Interviewer: The site on this bacterial ArsR family transcriptional regulator mixes greasy side chains with charged ones, so a nanobody must cover the former without stranding the latter.

The target sequence: MARSKQSKCCPPHVCSTAKSGGGDIDFAAVAKALGHPLRLEIVAILKKSKTCICGDIVDQLPIAQATVSQHLKVLKKAGIIRGKISGPSTCYCLEPATIKQFKKQVQTLL

The starting nanobody, like the target numbered sequentially: QVQLVESGGGLVQAGGSLRLSCAASGSSIKGSIVGWYRQAPGKQRELVAAILILGYIDYADSVKGRFTLSRDNAKNTVYLQMNSLKPEDTAVYYCNVDDSGDYWGQGTQVTVSS

The two are predicted to dock like this:
């Protein structure tokens, strides 16, 4: 049974070094991107793991739907997740600056 | 030290139904990703259906509309109702709980004859 995703594609600091872009988010775009049950689940998975997902993120997520790659693109375009190149692979994780700023703007609005 | 016990497998003719159960002990499955994978001979294990962290239920395209995944948190048990079974559904079915650890049952055989 082939279980080896043996690449070290997510070094320890790849997801924790993102403090740039702490200024502006597109609040409406972020809200729209979160307005889908599966995209909320992807965010929850990434938050719970506290690690990034690398390589073929579609294969790494416990999600069987073929449309998961479209949902990842929507989250990435909104700045909610990011991909960072790590050797031959790409590491995916939550963008903390976006999440923090979104929380702030929600508190102001509601 | 989560233990998973699958049951409900067996031999059934095409078009028939089976209900798989997975009883968990040692930890609550509430808030965990829980679901079923299957592995046919000579093939890789594939995800069949899962209940995700916030409760969304995801199905493989090949089983959508025929299989229904459900959870009874009070009994700490996950169910897979399999209707309109086809020979290509023949596989060993494994219960999986993904929490702080990755836990698997020993599997239950489902054989669909035509």
């Amino acid at each position: 049974m082939a279980r080896s995703k043996q690449s070290k594609c997510c070094p320890p600091h790849v997801c924790s070094t993102a403090k740039s872009g702490g200024g502006d988010i597109d609040f409406a775009a972020v809200a729209k991107a979160l307005g889908h049950p599966l995209r909320l689940e992807i965010v929850a998975i990434l938050k719970k793991s506290k690690t990034c997902i690398c390589g073929d993120i579609v294969d790494q997520l416990p999600i069987a739907q073929a449309t998961v790659s479209q949902h990842l693109k929507v989250l990435k375009k909104a700045g909610i997740i990011r991909g960072k190149i790590s050797g031959p692979s790409t590491c995916y994780c939550l963008e903390p600056a976006t999440i923090k700023q979104f929380k702030k703007q929600v508190q102001t609005l509601l | 030290q989560v233990q998973l016990v699958e049951s409900g497998g067996g031999l059934v003719q095409a078009g028939g139904s089976l209900r798989l159960s997975c009883a968990a002990s040692g930890s609550s499955i509430k808030g965990s990703i829980v679901g079923w994978y299957r592995q046919a001979p000579g093939k890789q294990r594939e995800l069949v259906a899962a209940i995700l962290i916030l409760g969304y239920i995801d199905y493989a395209d090949s089983v959508k509309g025929r299989f229904t995944l459900s959870r009874d948190n009070a009994k700490n048990t996950v169910y897979l109702q399999m209707n309109s079974l086809k020979p290509e559904d023949t596989a060993v079915y494994y219960c999986n709980v993904d929490d702080s650890g990755d836990y698997w049952g020993q599997g239950t055989q489902v054989t669909v004859s035509s």

Designer: Every structure and binding effect here is a model's prediction, untested by assay. The binder's CDR2 lies across a target helix around Glu41 and the loop around Pro62. Mutations are always in the binder, and the partners named are the target's.

Interviewer: Take Ser32 to Gly, Ile53 to Ala, Leu54 to Val and Tyr56 to Phe. Ser32 has no steady partner; the others hydrogen-bond to Glu41 through their backbones and together cover Pro37, Leu38, Leu40, Ala44, Ile45 and Lys48. True or false: affinity rises.

Designer: False; predicted affinity falls sharply, and no reliable pose emerges. Trimming several interface side chains probably leaves the helix poorly covered.

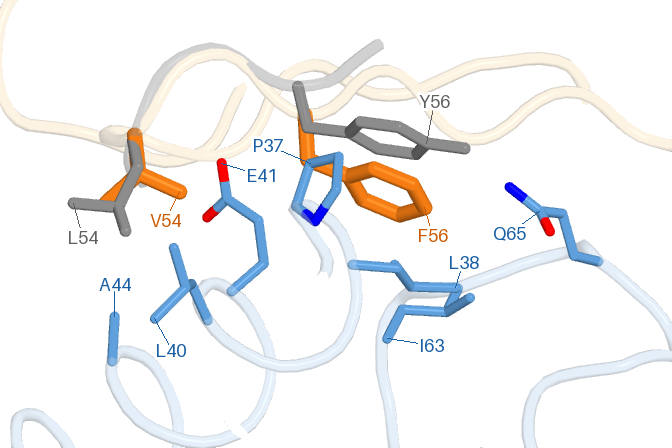
Tyr56 to Phe and Leu54 to Val on the lead's pose near Leu38, Leu40 and Glu41, with old side chains gray, new ones orange and target residues blue. Here and below, any dashes link polar atoms that lie close in one sampled model; the text follows the consensus of the predictions, so the two can differ.

Interviewer: Tell me whether Gly31 to Arg, Leu52 to Met, Leu54 to Lys and Tyr56 to Phe gain or lose affinity. Gly31 grazes Lys48, Leu52 rests on Glu41, and Tyr56's partners include Gln65.

Designer: They lose heavily in the prediction, with no dependable pose. Lysine may suit the nonpolar Leu40 and Ala44 poorly, but no mutation is isolated.

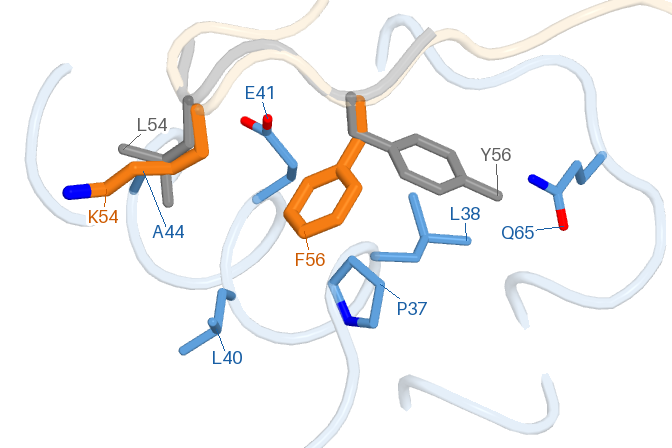
Tyr56 to Phe and Leu54 to Lys on the lead's pose, near target Leu40, Glu41 and Ala44.

Interviewer: Should I expect a boost from Gly31 to Asp, Leu52 to Phe and Ile53 to Leu? Ile53 covers Ala44, Ile45 and Lys48.

Designer: No, expect a decline. Asp31 gains a backbone hydrogen bond with Lys48, and Phe52 reaches Pro62 and Ile63. However, Leu53 leaves Lys48, binder Leu47 and Asp58 lose Ile63, and Tyr56 loses its Gln65 bond, perhaps outweighing those gains.

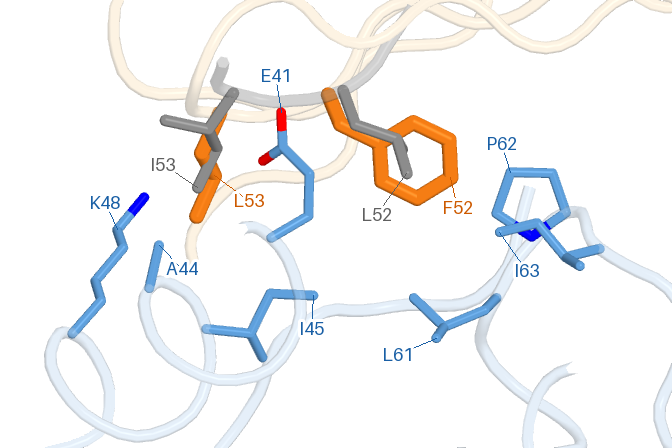
Ile53 to Leu and Leu52 to Phe, near target Glu41, Ile45 and Pro62.

Interviewer: Will Ile53 to Leu, Tyr56 to Met, Asp58 to Glu and Tyr59 to Lys engage the target more strongly? Asp58 packs against Ile63 and hydrogen-bonds to Ala64 and Gln65, which Tyr59 skims.

Designer: No, far less strongly, by prediction. The helix contacts survive, but Glu58 keeps only Ile63, Met56 drops the Gln65 bond and Lys59 has no partner. The hold on the target loop seems to loosen.

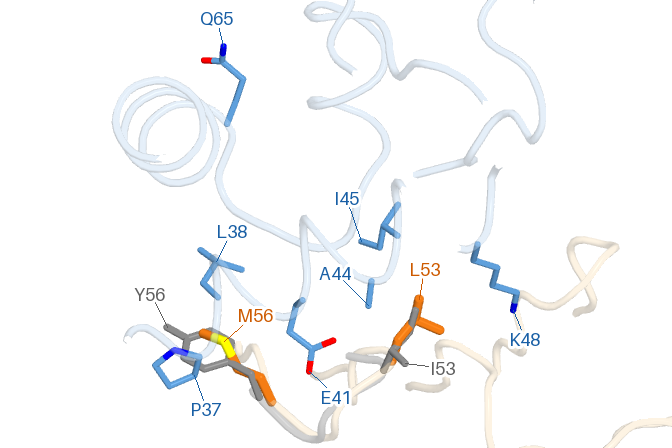
Ile53 to Leu and Tyr56 to Met, near target Glu41, Ile45 and Gln65.

Interviewer: Gly55's backbone also bonds to Glu41. True or false: Gly55 to Arg, Asp58 to Met and Tyr59 to Phe raise affinity.

Designer: False; computed affinity plunges, and the pose is uncertain. Glycine may permit a turn that arginine resists, and methionine cannot reproduce aspartate's hydrogen bonds.

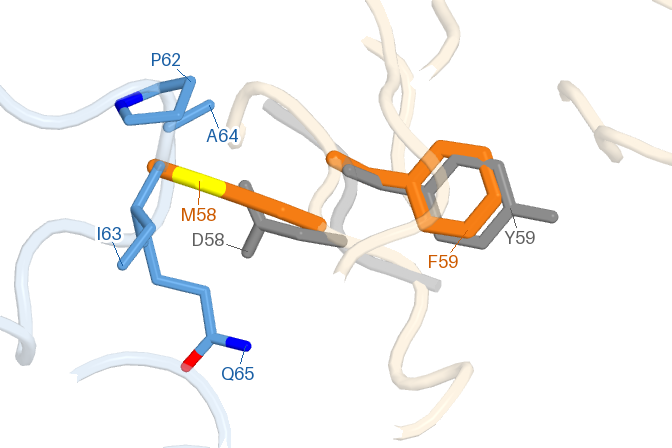
Asp58 to Met and Tyr59 to Phe on the lead's pose, near target Ala64 and Gln65.

Interviewer: Ala50 brushes Pro62, and Asp99 in CDR3 brushes Lys48. Do Ser32 to Met, Ala50 to Gly, Ile53 to Tyr and Asp99 to Glu gain or lose affinity?

Designer: Neither; predicted affinity is about unchanged. Tyr53 keeps isoleucine's partners and Glu99 forms a salt bridge with Lys48, but lost contacts with Ala64 and Gln65 may offset that. The starting design remains the current lead.

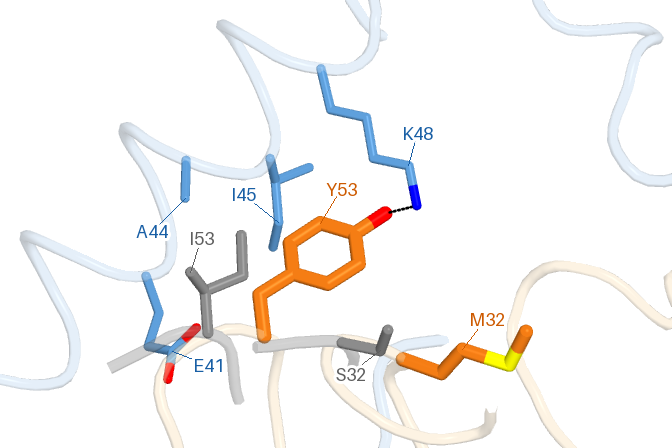
Ile53 to Tyr and Ser32 to Met, with target Glu41, Ala44, Ile45 and Lys48.

Interviewer: Should I expect Gly31 to Asp, Ile53 to Leu, Asp58 to Asn and Asp98 to Leu to help? Asp98 only grazes Lys48.

Designer: Yes, a boost is predicted, and all four enter the current lead. Asp31 makes a backbone hydrogen bond with Lys48, Asn58 trades aspartate's contacts for a bond to Pro62's backbone, Leu98 approaches Gln60 and Leu61, and Ala50 settles against Pro62. The first two mutations also appeared in a losing variant, so the other two may matter, though neither is isolated.

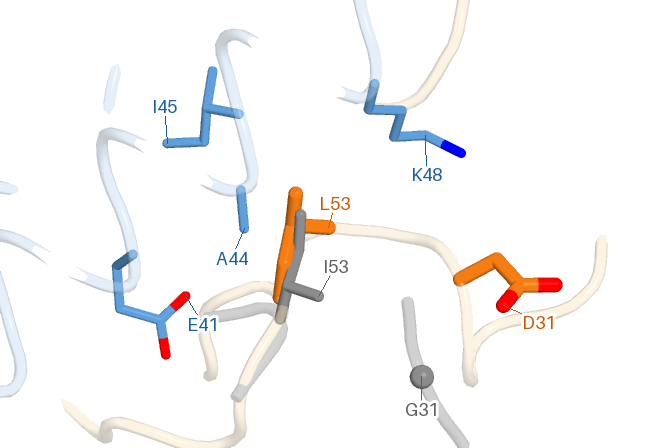
Ile53 to Leu and Gly31 to Asp, near target Ala44, Ile45 and Lys48.

Interviewer: Will Ala50 to Thr, Leu52 to Phe, Leu53 to Met and Leu54 to Ile bind more strongly? Leu52 now touches Glu41 and Ile63, while both neighboring leucines lie along the helix.

Designer: No, much less strongly in the model. Their contacts persist and Phe52 adds Pro62, but Asn58 loses its bond to Pro62. Branching near the backbone at 50 or 54 might fit badly; the contacts hardly explain so large a drop.

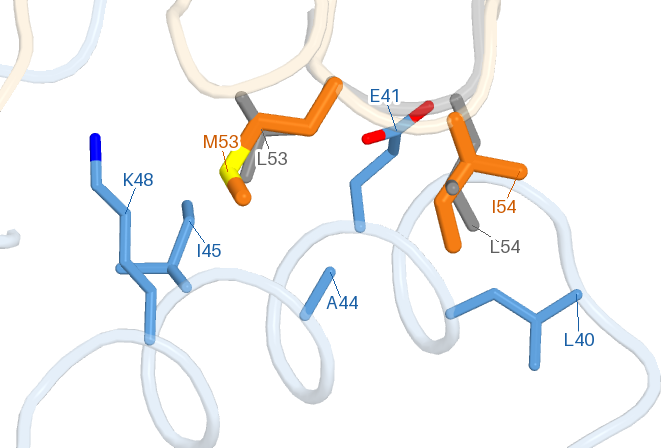
Leu53 to Met and Leu54 to Ile, near target Leu40, Ala44 and Ile45.

Interviewer: Ala50 and Asn58 both meet Pro62. True or false: Ala50 to Glu, Leu53 to Tyr, Leu54 to Val and Asn58 to Asp boost affinity.

Designer: False; predicted affinity drops steeply, without a trustworthy pose. A carboxylate against proline's ring is plausibly costly. Every variant replacing Leu54 has also fared badly, though always with other mutations.

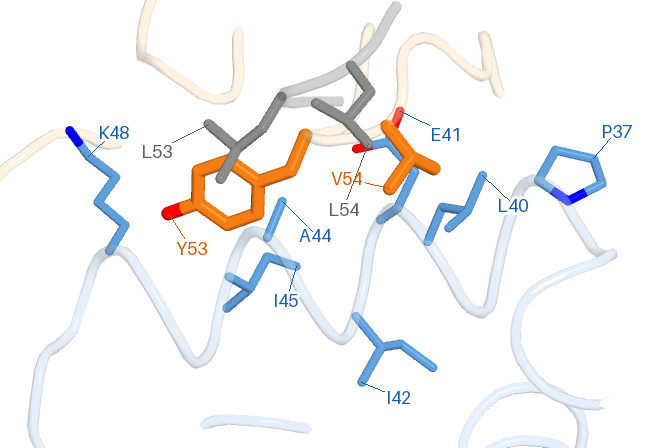
Leu53 to Tyr and Leu54 to Val on the lead's pose, near target Leu40, Glu41 and Ala44.

Interviewer: Tell me whether Leu52 to Phe alone, at the position touching Glu41 and Ile63, gains or loses affinity.

Designer: It gains predicted affinity and joins the current lead. The ring adds Leu38 and Pro62, probably filling the space between helix and loop, although Asp31's bond and Leu53's packing with Lys48 disappear. Its earlier failures presumably reflect the accompanying residues.

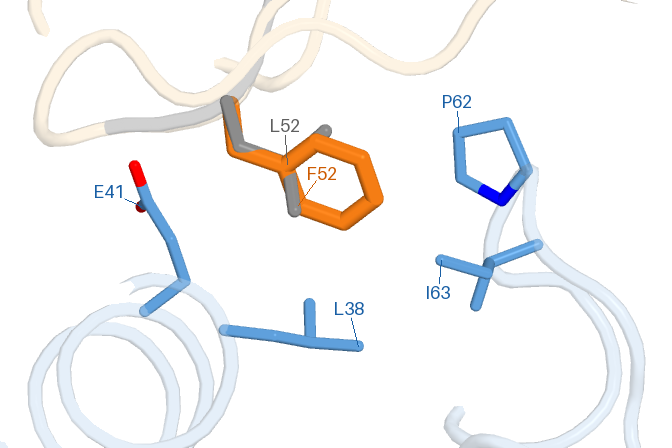
Leu52 to Phe among target Leu38, Glu41, Pro62 and Ile63.

Interviewer: Should I expect a boost from Ile33 to Val, Gly101 to Lys and Asp102 to Ser? Ile33 contacts Ile45 and Pro62; the others have no steady partners.

Designer: Yes, a boost is likely, and all three are carried forward. Val33 keeps only Pro62, Lys101 and Ser102 skim Ile57 and Gln60, and Asp31 packs against Lys48. These small shifts leave the cause unclear.

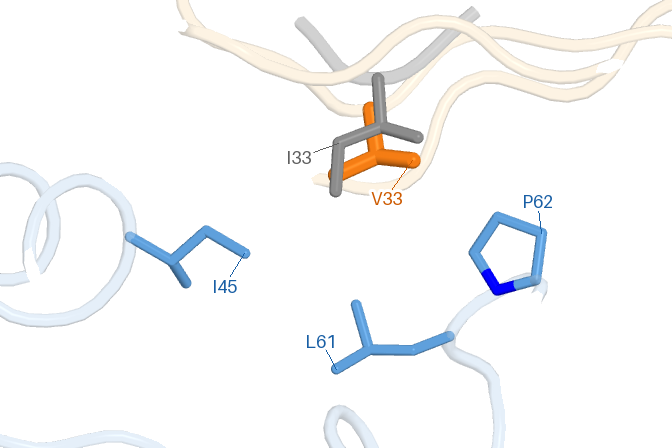
Ile33 to Val, near target Ile45, Leu61 and Pro62.

Interviewer: Lys30 has no steady partner. Will Lys30 to Glu engage the target more strongly?

Designer: No, about as strongly, by prediction. Glu30 finds no partner either, so its charge probably matters little. Lys30 stays.

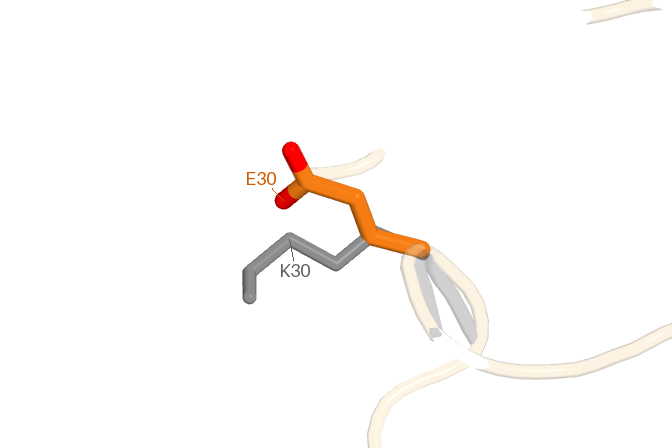
Lys30 to Glu, with no target residue close enough to draw.

Interviewer: Phe52 sits against Glu41, Pro62 and Ile63. True or false: Phe52 to Glu increases affinity.

Designer: False; modelled affinity collapses, and no convincing pose remains. Glutamate would replace nonpolar packing with a negative charge beside Glu41, likely causing repulsion.

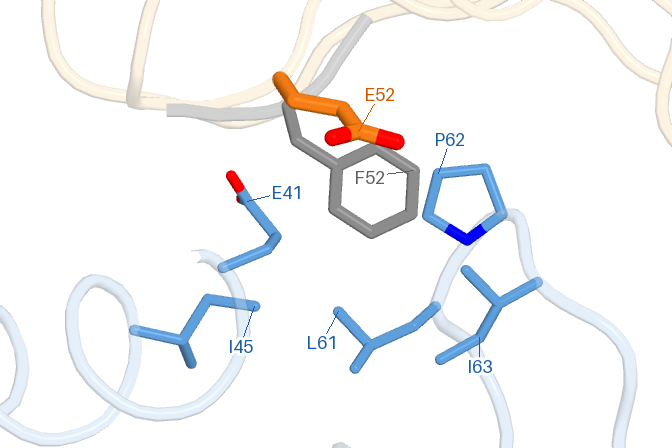
Phe52 to Glu, near target Glu41, Pro62 and Ile63.

Interviewer: Do Ser32 to Leu, Ile57 to Leu and Ser100 to Asp gain or lose affinity? Only Ser100 makes contact, lightly, with the target's own Ile57.

Designer: Neither; computed affinity stays about level, and the current lead stands. Phe52 picks up Leu38 again, but the mutated residues remain peripheral, which may explain the indifference.

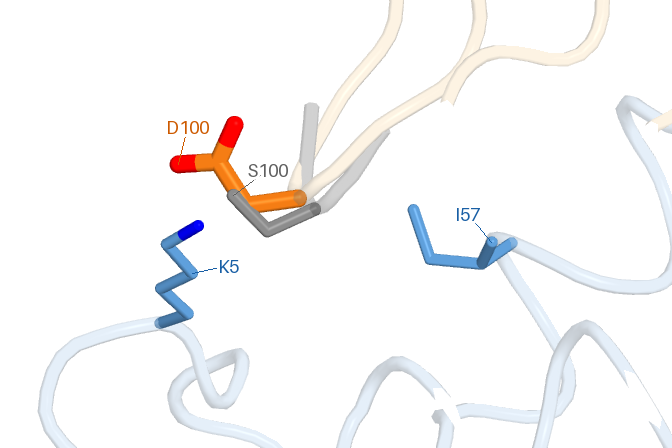
Ser100 to Asp, near target Lys5 and Ile57.

Interviewer: Should I expect Ser28 to Lys, Phe52 to Leu and Asn58 to Asp to help? Ser28 is unengaged, Phe52 spans helix and loop, and Asn58 holds Pro62 and Ile63.

Designer: No, expect a large decline. Leu52 loses Pro62, Asp58 merely brushes the loop, and Asp31 slips off Lys48. Reversing the helpful phenylalanine probably contributes, as may losing the hydrogen bond that asparagine's amide can donate.

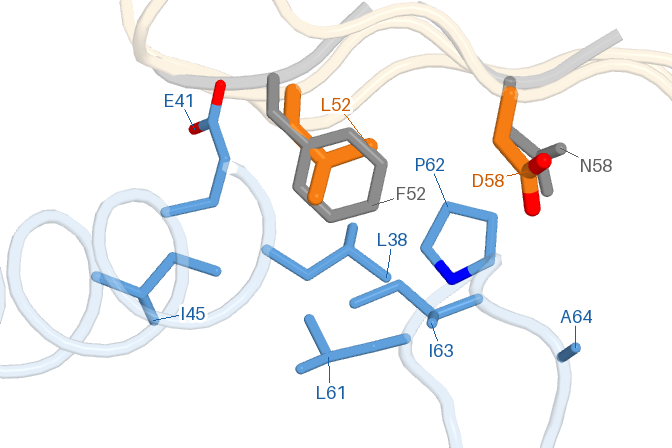
Phe52 to Leu and Asn58 to Asp, near target Glu41, Pro62 and Ile63.

Interviewer: Will Ser100 to Asp alone, beside target Ile57, bind more strongly?

Designer: No, about as strongly in the model, so it is not kept. Asp100 just grazes Ser4 and Ile57, apparently too lightly to matter, while Asn58 loses Ile63.

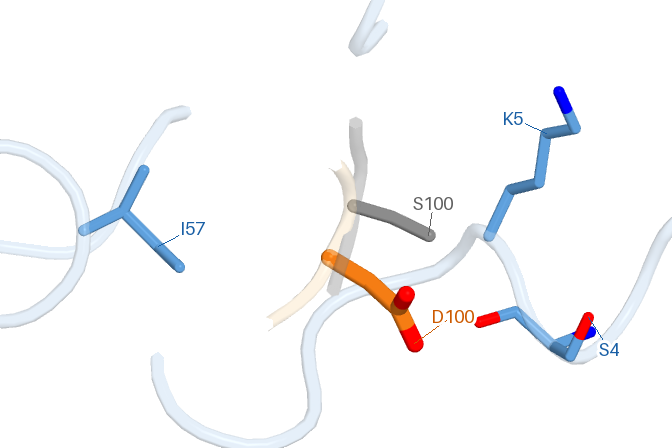
Ser100 to Asp, near target Ser4, Lys5 and Ile57.

Interviewer: Which design comes out best?

Designer: The one carrying Asp31, Val33, Phe52, Leu53, Asn58, Leu98, Lys101 and Ser102. It is predicted to bind far better than the start, with a confidently modelled interface.

Its sequence: QVQLVESGGGLVQAGGSLRLSCAASGSSIKDSVVGWYRQAPGKQRELVAAIFLLGYINYADSVKGRFTLSRDNAKNTVYLQMNSLKPEDTAVYYCNVLDSKSYWGQGTQVTVSS

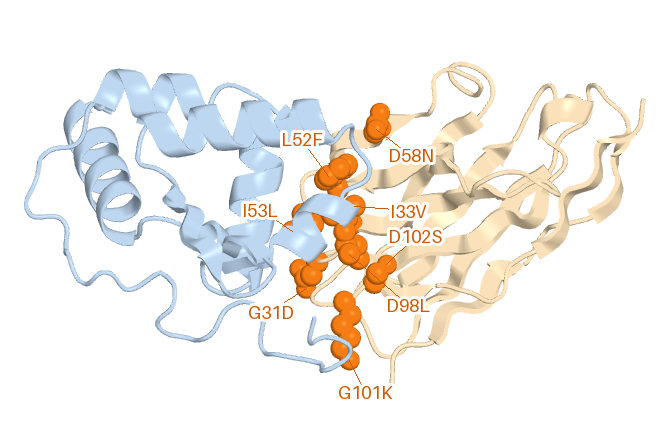
The final complex, with the target pale blue, the binder pale orange and side chains differing from the start as orange spheres.

Interviewer: What does this target want from a binder?

Designer: The predictions favor a CDR2 whose backbone at 53 to 56 hydrogen-bonds to target Glu41, with Leu53, Leu54 and Tyr56 covering the helix and glycine at 55. Phenylalanine at 52, the one individually demonstrated gain, bridges to the loop. Target Pro62 is surrounded by nonpolar Val33, Leu47 and Ala50, while Asn58 bonds to its backbone. At the edges, Leu98 covers target Ile57, Gln60 and Leu61, and Asp31 and Asp99 meet Lys48, the latter through a salt bridge.

The predictions argue against a negative charge at 52 and, less directly, against charge at 50 or replacing Leu54 or Gly55. The changes tried at peripheral positions 30 and 100 offer little.